Researcher: This site poses a mixed problem. Its middle is greasy, built from aliphatic side chains and one phenylalanine, while its edges carry acids, amides, a serine and a histidine. A binder has to bury oil in one place and satisfy polar groups close by. The target is acyl carrier protein from Xanthomonadales, the small protein that carries growing chains in fatty acid synthesis, and the binder is a nanobody.

Target sequence: MIALQKAKKILSGSLFIPVEMIGDDASLQSIKELDSISFATIATELEDLLGKSIDPVDLISLHTVRDLAELIDRYQ

Starting nanobody sequence: QVQLQESGGGLVQPGGSLRLSCAASGSISSGDLLGWYRQAPGKQREQVATILPYGALLYADSVKGRFTISRDNAKNTVYLQMNSLKPEDTAVYYCNAATSDPRKTITESWGQGTQVTVSS

Predicted complex (target, then binder):
């Protein structure tokens, strides 16, 4: 499964929106469902996917869906 | 650039409590990271508690349920309430702030650290 597909699956599950509604370069800040709870869920799902802890500094650079995919690639 | 100043460290008995404070100078936005790391002698620095974008909170497993991070935006200050302290919590605690601008450049600031010692 490519990193972009993994990123969209995490976002879909954490935000309860269909995968097909998530653009490759969509702005995370434009997603109305994104809040403190759902962002924490995304972080938890990322750590589960990667099998390791994520440096919180890497999470603040996530601006788009593609950024999330790139983070997944960096940790694998 | 954000400048950080920690306070509140000290010596405490096991089971005790401490509250660390980190006063920040400069602007802190909702997209910024504010948090606490710690480093014990001979160990790598580890994340303890962090306030992430959107106000999400991230805790290390070893401190969940015992430590609480919070912020006072009016005072531009971040706090770490540490309860039920254990000898293994002994470390230098560092306040950290990080910002990511639109160019995805990460700028980090660190405090000088405050010693927390948990001993009988």
């Amino acid at each position: 499964m490519i990193a972009l597909q993994k990123a969209k699956k995490i976002l879909s599950g954490s935000l309860f929106i269909p995968v097909e509604m998530i653009g490759d370069d969509a702005s995370l800040q434009s997603i109305k469902e994104l809040d403190s709870i759902s962002f924490a869920t995304i972080a938890t799902e990322l750590e589960d996917l990667l099998g390791k802890s994520i440096d919180p500094v890497d999470l603040i650079s996530l601006h788009t869906v593609r950024d999330l995919a790139e983070l997944i690639d960096r940790y694998q | 650039q954000v400048q950080l100043q920690e306070s509140g460290g000290g010596l405490v008995q096991p089971g005790g409590s401490l509250r660390l404070s980190c006063a920040a100078s400069g602007s802190i936005s909702s997209g910024d990271l504010l948090g606490w790391y710690r480093q014990a002698p001979g160990k790598q620095r580890e994340q303890v508690a962090t306030i992430l974008p959107y106000g999400a909170l991230l805790y290390a497993d070893s401190v969940k349920g015992r430590f609480t991070i919070s912020r006072d935006n009016a005072k531009n200050t971040v706090y770490l309430q540490m309860n039920s302290l254990k000898p293994e919590d002994t470390a230098v605690y560092y306040c950290n702030a990080a910002t990511s601008d639109p160019r995805k450049t990460i700028t980090e600031s660190w405090g000088q650290g405050t010693q927390v010692t948990v001993s009988s």

Modeller: Structures and binding effects alike are computed, by scoring interfaces that a model generated; nothing here is measured. In the starting pose, binder L33, L52 and P53 cover the greasy middle, formed by target F39, P56, V57, L59 and I60. Binder Y54 and A56 reach toward target S36, and binder K104 pairs with target D67.

Researcher: Take Y54F first. Y54 is in CDR2 and packs on target L34, D35 and F39. What does losing the hydroxyl do?

Modeller: Predicted binding is unchanged, so the start remains the running best. F54 keeps all three contacts. The hydroxyl had no hydrogen bond to the target in this pose, which probably explains why its loss costs little.

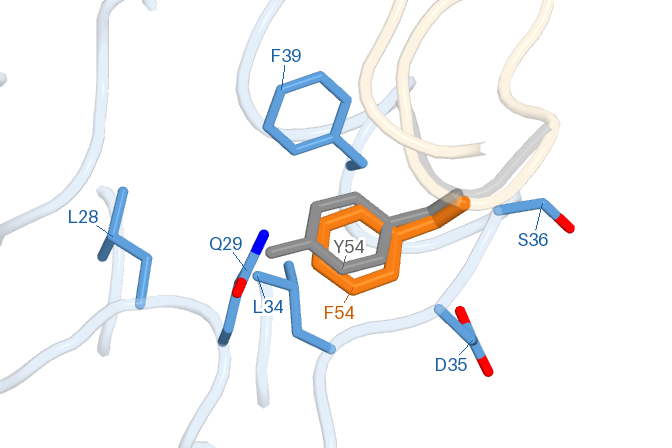
Close-up of Y54F, with the old side chain gray, the new one orange and target residues, including L34, D35 and F39, blue. Dashes in these pictures mark polar contacts in a single prediction; some don't hold up in repeat predictions, and the text doesn't count them.

Researcher: Next is a double mutant, P53S with K104M. P53, in CDR2, packs on target F39 and I60. K104, in CDR3, packs on target H63 and D67 and forms a salt bridge with D67.

Modeller: The pair leaves predicted binding about where it was, and the running best stays. S53 keeps F39 but loses I60, and M104 has no lasting contact with the target. Y54 gains a hydrogen bond to target Q29, while L33 loses V57. The salt bridge may be worth little here, though gains and losses could also be cancelling.

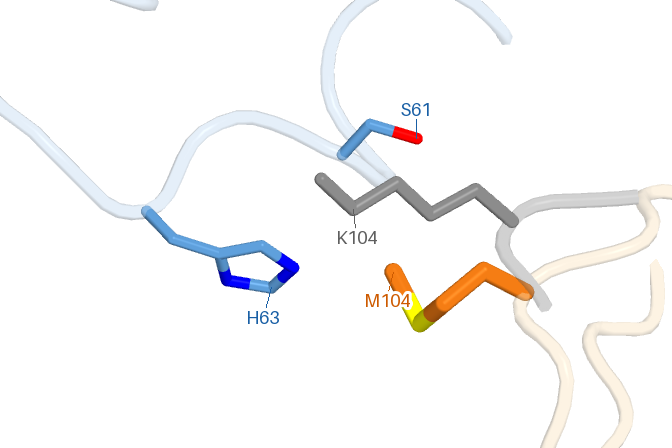
Close-up of K104M, with the old binder laid onto the new pose and target S61 and H63 drawn.

Researcher: What about K104Y together with A98I? A98 is a CDR3 residue that only grazes target V57 and I60, and K104 still has its salt bridge to D67.

Modeller: This mutant is predicted to impair binding, and it is set aside. The model gives no reliable placement for either new side chain, so the contacts can't explain the drop or say which swap causes it.

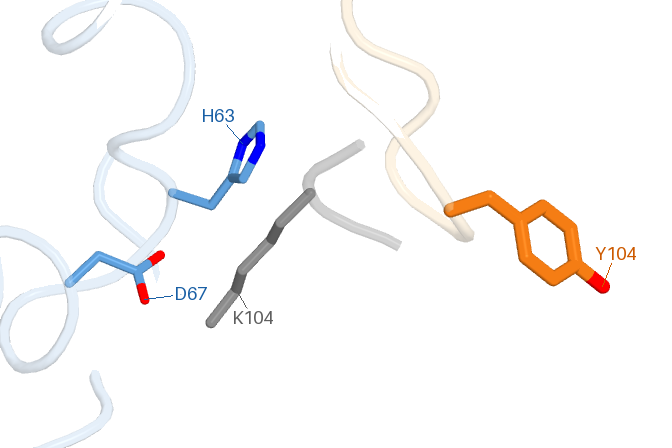
Close-up of K104Y, with the mutant laid onto the earlier pose and target H63 and D67 drawn.

Researcher: Now L52R alone. L52 is in CDR2, packed on target F39, P56 and L59.

Modeller: Predicted binding is reduced, and the running best keeps L52. R52 can't be placed with confidence. The likely reason is charge: arginine is a poor match for three greasy neighbours.

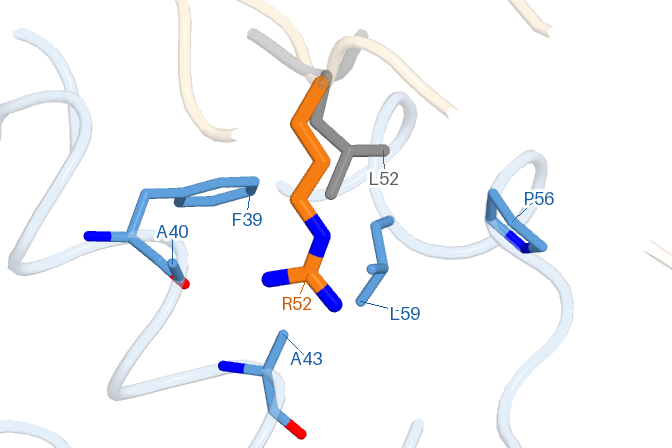
Close-up of L52R, with the mutant laid onto the earlier pose and target F39, A40, A43, P56 and L59 drawn.

Researcher: And L52Q, which is polar but uncharged, against the same F39, P56 and L59?

Modeller: It is also predicted to impair binding, so L52 stays. Again the pose is too uncertain to read contacts from. Since glutamine carries no charge, polarity alone may be enough to hurt at this position.

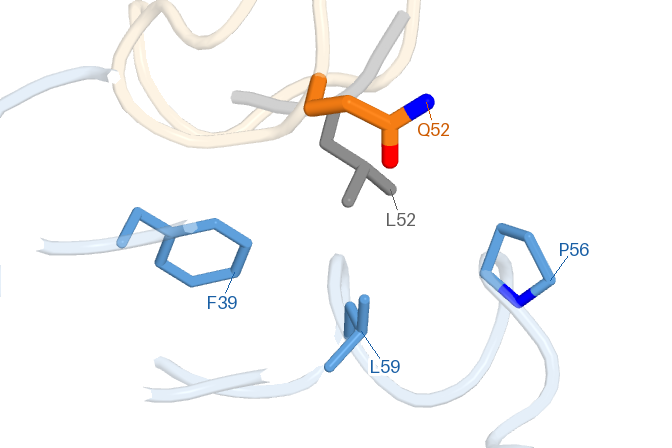
Close-up of L52Q, with target F39, P56 and L59 drawn.

Researcher: Consider A98S with E108T, both in CDR3. A98 grazes target V57 and I60, and E108 packs on V57.

Modeller: Predicted binding is reduced, and neither swap is carried forward. Both new residues lack a dependable pose. The contacts offer no explanation, and the two effects can't be separated.

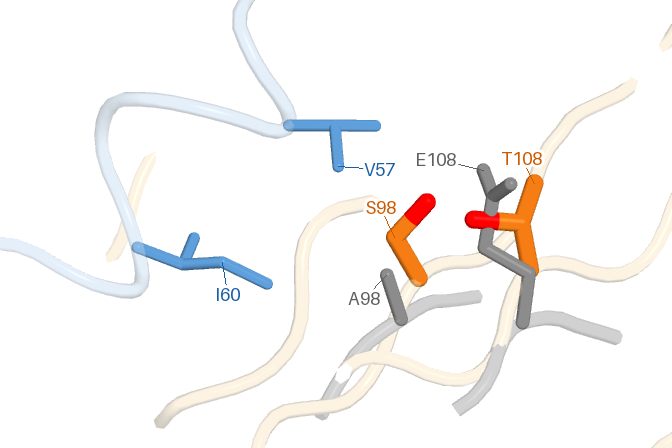
Close-up of A98S and E108T, with target V57 and I60 drawn.

Researcher: K104G removes the whole side chain, and with it the packing on H63 and D67 and the salt bridge. What happens?

Modeller: Predicted binding is unchanged, and the running best stays as it was. G104 makes only slight contact with target S61 and H63. This swap is on its own, so it is cleaner evidence that the K104 salt bridge adds little to the prediction, perhaps because it lies at the polar edge.

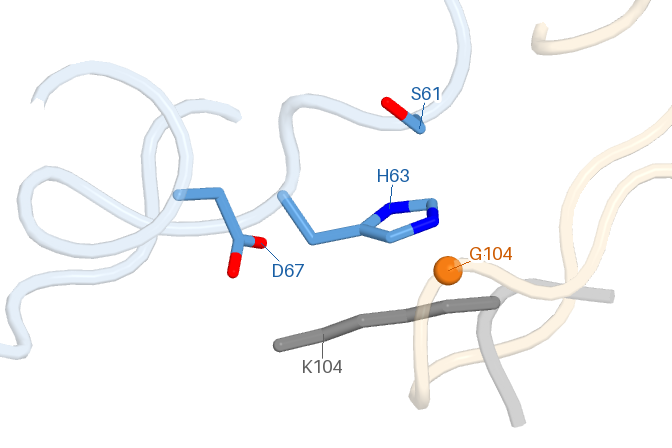
Close-up of K104G, with target S61, H63 and D67 drawn.

Researcher: A triple mutant: L52M, G55S and I106D. L52 packs on F39, P56 and L59; G55, in CDR2, just touches target S36; I106, in CDR3, packs on V57.

Modeller: Predicted binding is reduced, and all three swaps are dropped. None of the new side chains has a trustworthy position. Aspartate facing greasy V57 is a plausible culprit, but nothing here isolates it.

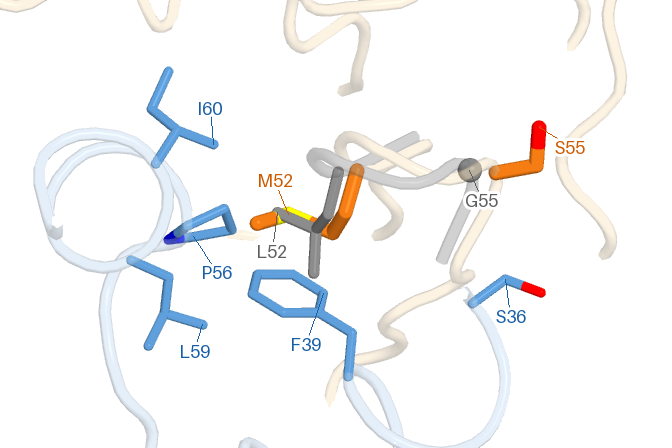
Close-up of L52M and G55S, with target S36, F39, P56, L59 and I60 drawn.

Researcher: D32R with G55D swaps a charge in CDR1 and adds one in CDR2. D32 has no steady contact with the target, and G55 just touches S36.

Modeller: Predicted binding is improved, and this mutant becomes the running best. Yet R32 still makes no steady contact, and D55 only brushes S36. Elsewhere, Y54 gains a hydrogen bond to Q29 and K104 stops packing on D67. The direct contacts don't account for the gain, and credit can't be divided between the swaps.

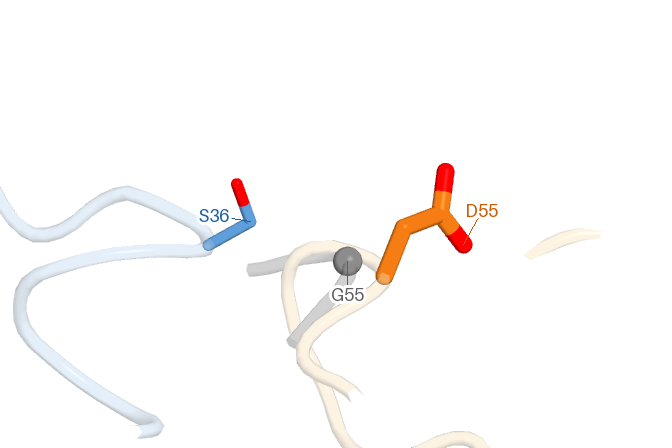
Close-up of G55D, with target S36 drawn.

Researcher: On that background, try S100E. S100 is in CDR3 and packs on target I60.

Modeller: Predicted binding is improved again, and E100 joins the running best. E100 packs on target S61 and H63 and hydrogen-bonds to both, while K104 loses its salt bridge with D67 and its packing on S61. The likely reason is that a charged, polar side chain suits these polar neighbours better than a short serine does.

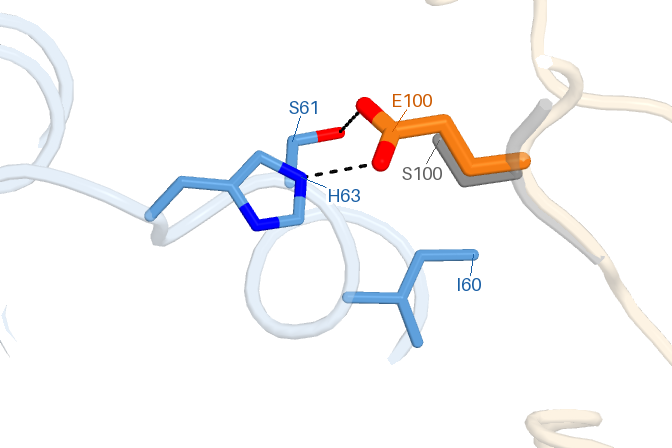
Close-up of S100E, with target I60, S61 and H63 drawn.

Researcher: Now more bulk: A56Y, L58F and T99I. A56, in CDR2, packs on target S36, F39 and A40. L58, also in CDR2, lightly touches E47, P56 and L59, and T99, in CDR3, lightly touches I60.

Modeller: Predicted binding is strongly reduced, so the running best is kept. No new side chain is placed with confidence. Tyrosine may be too large where alanine sat close to the target, but the three swaps came together and that remains a guess.

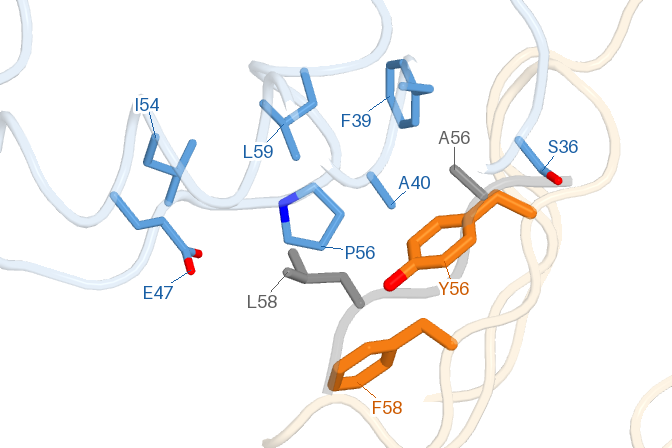
Close-up of A56Y and L58F, with target S36, F39, A40, E47, I54, P56 and L59 drawn.

Researcher: Next, Y54V with K104T. Y54 now packs on Q29, L34, D35 and F39, hydrogen-bonds to Q29, and shares a backbone-to-backbone hydrogen bond with S36. K104 only grazes H63.

Modeller: This pair is predicted to impair binding severely, and it goes no further. V54 keeps only D35 and F39, and T104 has no steady contact. L52 also loses L59, and E100 stops packing on H63. Valine is smaller and not aromatic, so it probably covers too little, though the pairing leaves some doubt.

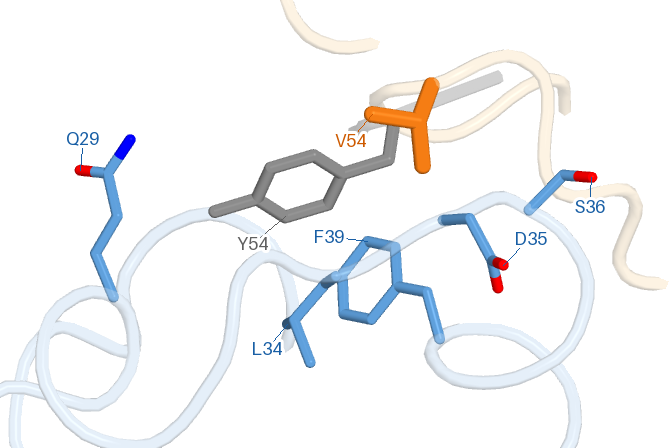
Close-up of Y54V, with target Q29, L34, D35, S36 and F39 drawn.

Researcher: P53I by itself: the proline packs on F39 and I60. Does a larger aliphatic residue help?

Modeller: Predicted binding is strongly reduced, and P53 stays in the running best. I53 still packs on F39 but loses I60, while K104 regains H63. One lost contact seems a thin explanation for so large a drop.

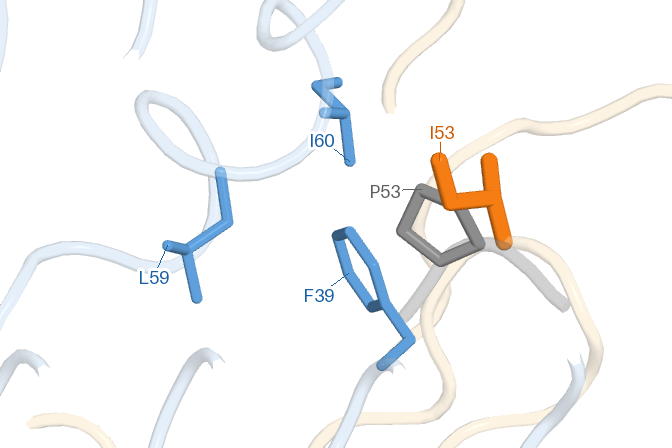
Close-up of P53I, with target F39, L59 and I60 drawn.

Researcher: T99R with E100S. T99 lightly touches I60, and E100 packs on and hydrogen-bonds to S61 and H63.

Modeller: Predicted binding is strongly reduced, so E100 and T99 remain. S100 returns to packing on I60 without the hydrogen bonds, and R99 touches I60 no more than threonine did. K104 recovers its salt bridge with D67, and Y54 loses its packing on Q29. Losing E100's polar contacts is the likely cause, in keeping with the earlier S100E result, but T99R may contribute.

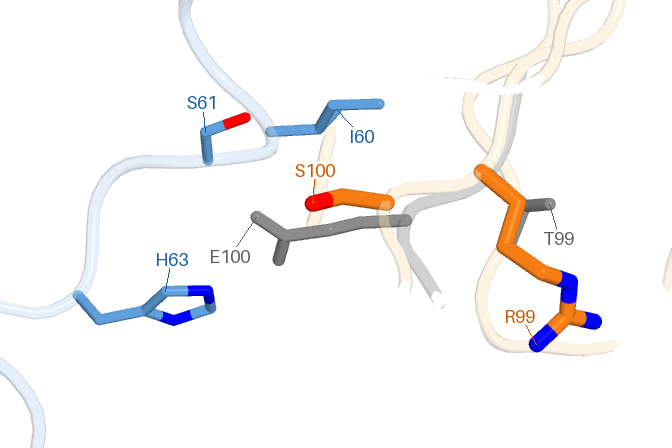
Close-up of E100S and T99R, with target I60, S61 and H63 drawn.

Researcher: Three neighbours in CDR2 change at once: L52I, P53I and Y54F. L52 packs on F39, P56 and L59; P53 on F39 and I60; Y54 has its packing, its Q29 hydrogen bond and its backbone link to S36.

Modeller: Predicted binding is improved, and all three swaps enter the running best. I52 keeps its contacts and adds I60, while I53 holds only F39. F54 gives up the Q29 hydrogen bond and D35 but gains L28 and keeps the backbone link to S36. Elsewhere, R32 now hydrogen-bonds to the backbone of target L62, and L58 packs on A40 and P56. Greasier contact may be the reason. P53I failed alone, so its effect seems to depend on its surroundings.

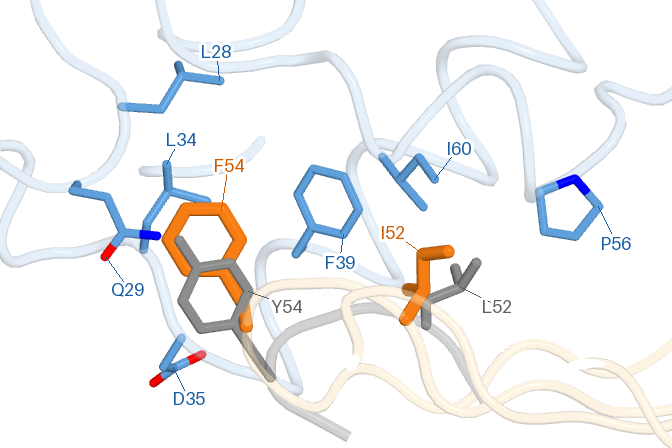
Close-up of Y54F and L52I, with target L28, Q29, L34, D35, F39, P56 and I60 drawn.

Researcher: What if two positions go back, I52L and D55G? I52 packs on F39, P56, L59 and I60, and D55 barely meets S36.

Modeller: Predicted binding is strongly reduced, and I52 and D55 stay. L52 loses I60, L58 loses P56, and G55 still only brushes S36. Less greasy contact may play a part, but the two swaps can't be told apart.

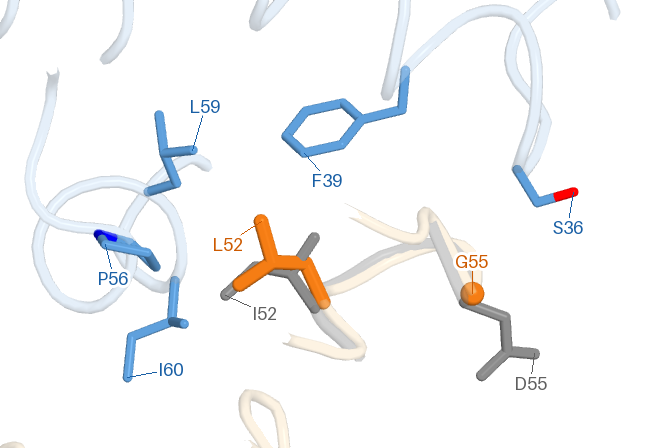
Close-up of I52L and D55G, with target S36, F39, P56, L59 and I60 drawn.

Researcher: R32K with F54M. R32 packs on I60 and hydrogen-bonds to the backbone of I60 and L62. F54 packs on L28, Q29, L34 and F39, with the backbone link to S36.

Modeller: The mutant is predicted to impair binding badly, and the running best is untouched. K32 keeps the I60 packing but loses both hydrogen bonds. M54 packs on L34, D35 and F39 and loses the link to S36, while A56 loses A40. Both the lost hydrogen bonds and the lost aromatic ring could matter; the pair doesn't separate them.

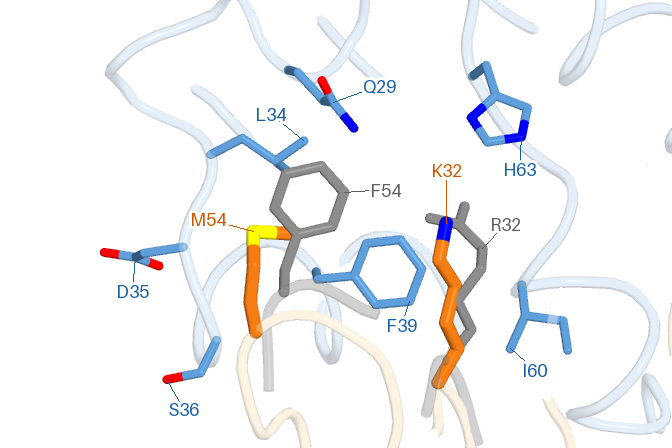
Close-up of F54M and R32K, with target Q29, L34, D35, S36, F39, I60 and H63 drawn.

Researcher: D55L with E108P. D55 touches S36 only slightly, and E108 packs on V57.

Modeller: Predicted binding is strongly reduced, and neither swap is kept. The model is unsure where both new residues sit, so the contacts give no reason.

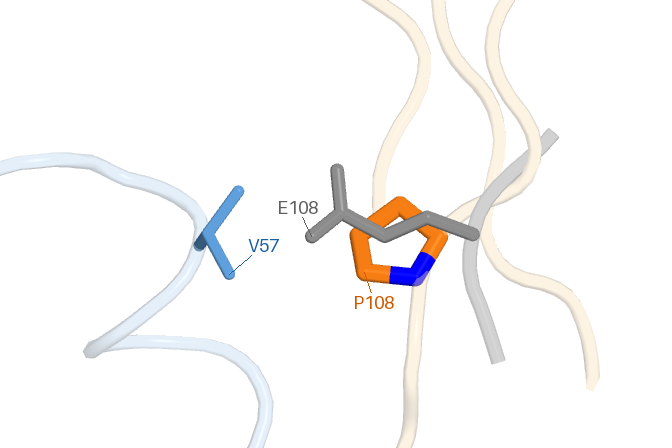
Close-up of E108P, with target V57 drawn.

Researcher: And E100P with E108I? E100 hydrogen-bonds to S61 and H63 and packs on H63; E108 packs on V57.

Modeller: Predicted binding is strongly reduced, and both glutamates stay. P100 has no steady contact with the target, whereas I108 still packs on V57. Proline can't replace glutamate's polar contacts, which is the likelier reason, although E108I isn't cleared.

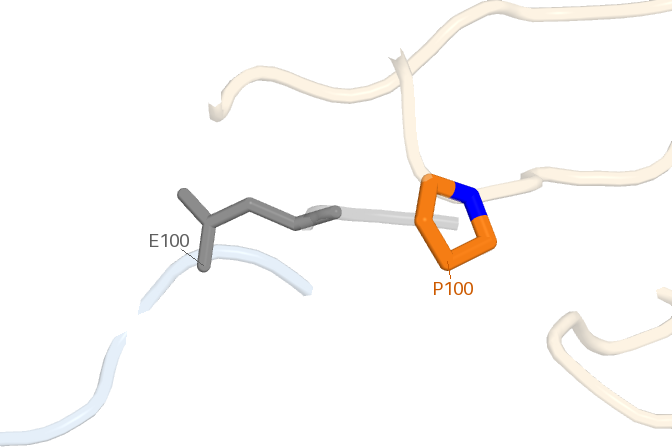
Close-up of E100P, with the old binder laid onto the new pose and no target residue close enough to be drawn.

Researcher: Which design is best overall, then?

Modeller: The one carrying D32R, G55D, S100E, L52I, P53I and Y54F. Its predicted binding is far better than the start's, and the model is moderately confident in its interface.

Final nanobody sequence: QVQLQESGGGLVQPGGSLRLSCAASGSISSGRLLGWYRQAPGKQREQVATIIIFDALLYADSVKGRFTISRDNAKNTVYLQMNSLKPEDTAVYYCNAATEDPRKTITESWGQGTQVTVSS

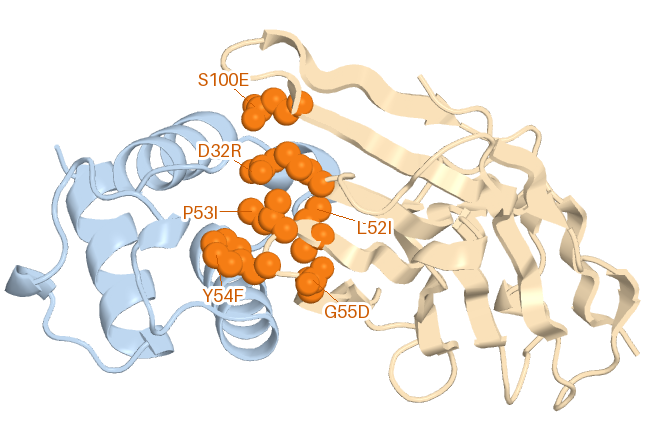
The whole final complex, with the target pale blue, the binder pale orange and the side chains that differ from the start shown as orange spheres.

Researcher: What does this target want from a binder?

Modeller: The predictions favor a greasy CDR2 centre. Position 52 needs an aliphatic side chain against F39, P56, L59 and I60; arginine and glutamine each fail there alone. Position 54 favors an aromatic ring: tyrosine and phenylalanine both serve, while valine and methionine appear only in mutants that lose badly. Position 53 depends on context, since isoleucine hurts alone but sits well in the final trio.

Researcher: And around that centre?

Modeller: Position 100 favors glutamate, facing S61 and H63; serine and proline there go with large predicted losses, though each came with another swap. R32 looks useful once it reaches the backbone of I60 and L62, and D55 belongs to the best design without a contact that explains it. K104 looks expendable, since glycine does as well in the starting design. I'd be wary of bulk at A56 and of changes at A98 or E108: every mutant that included one lost predicted binding, but none tested these positions alone.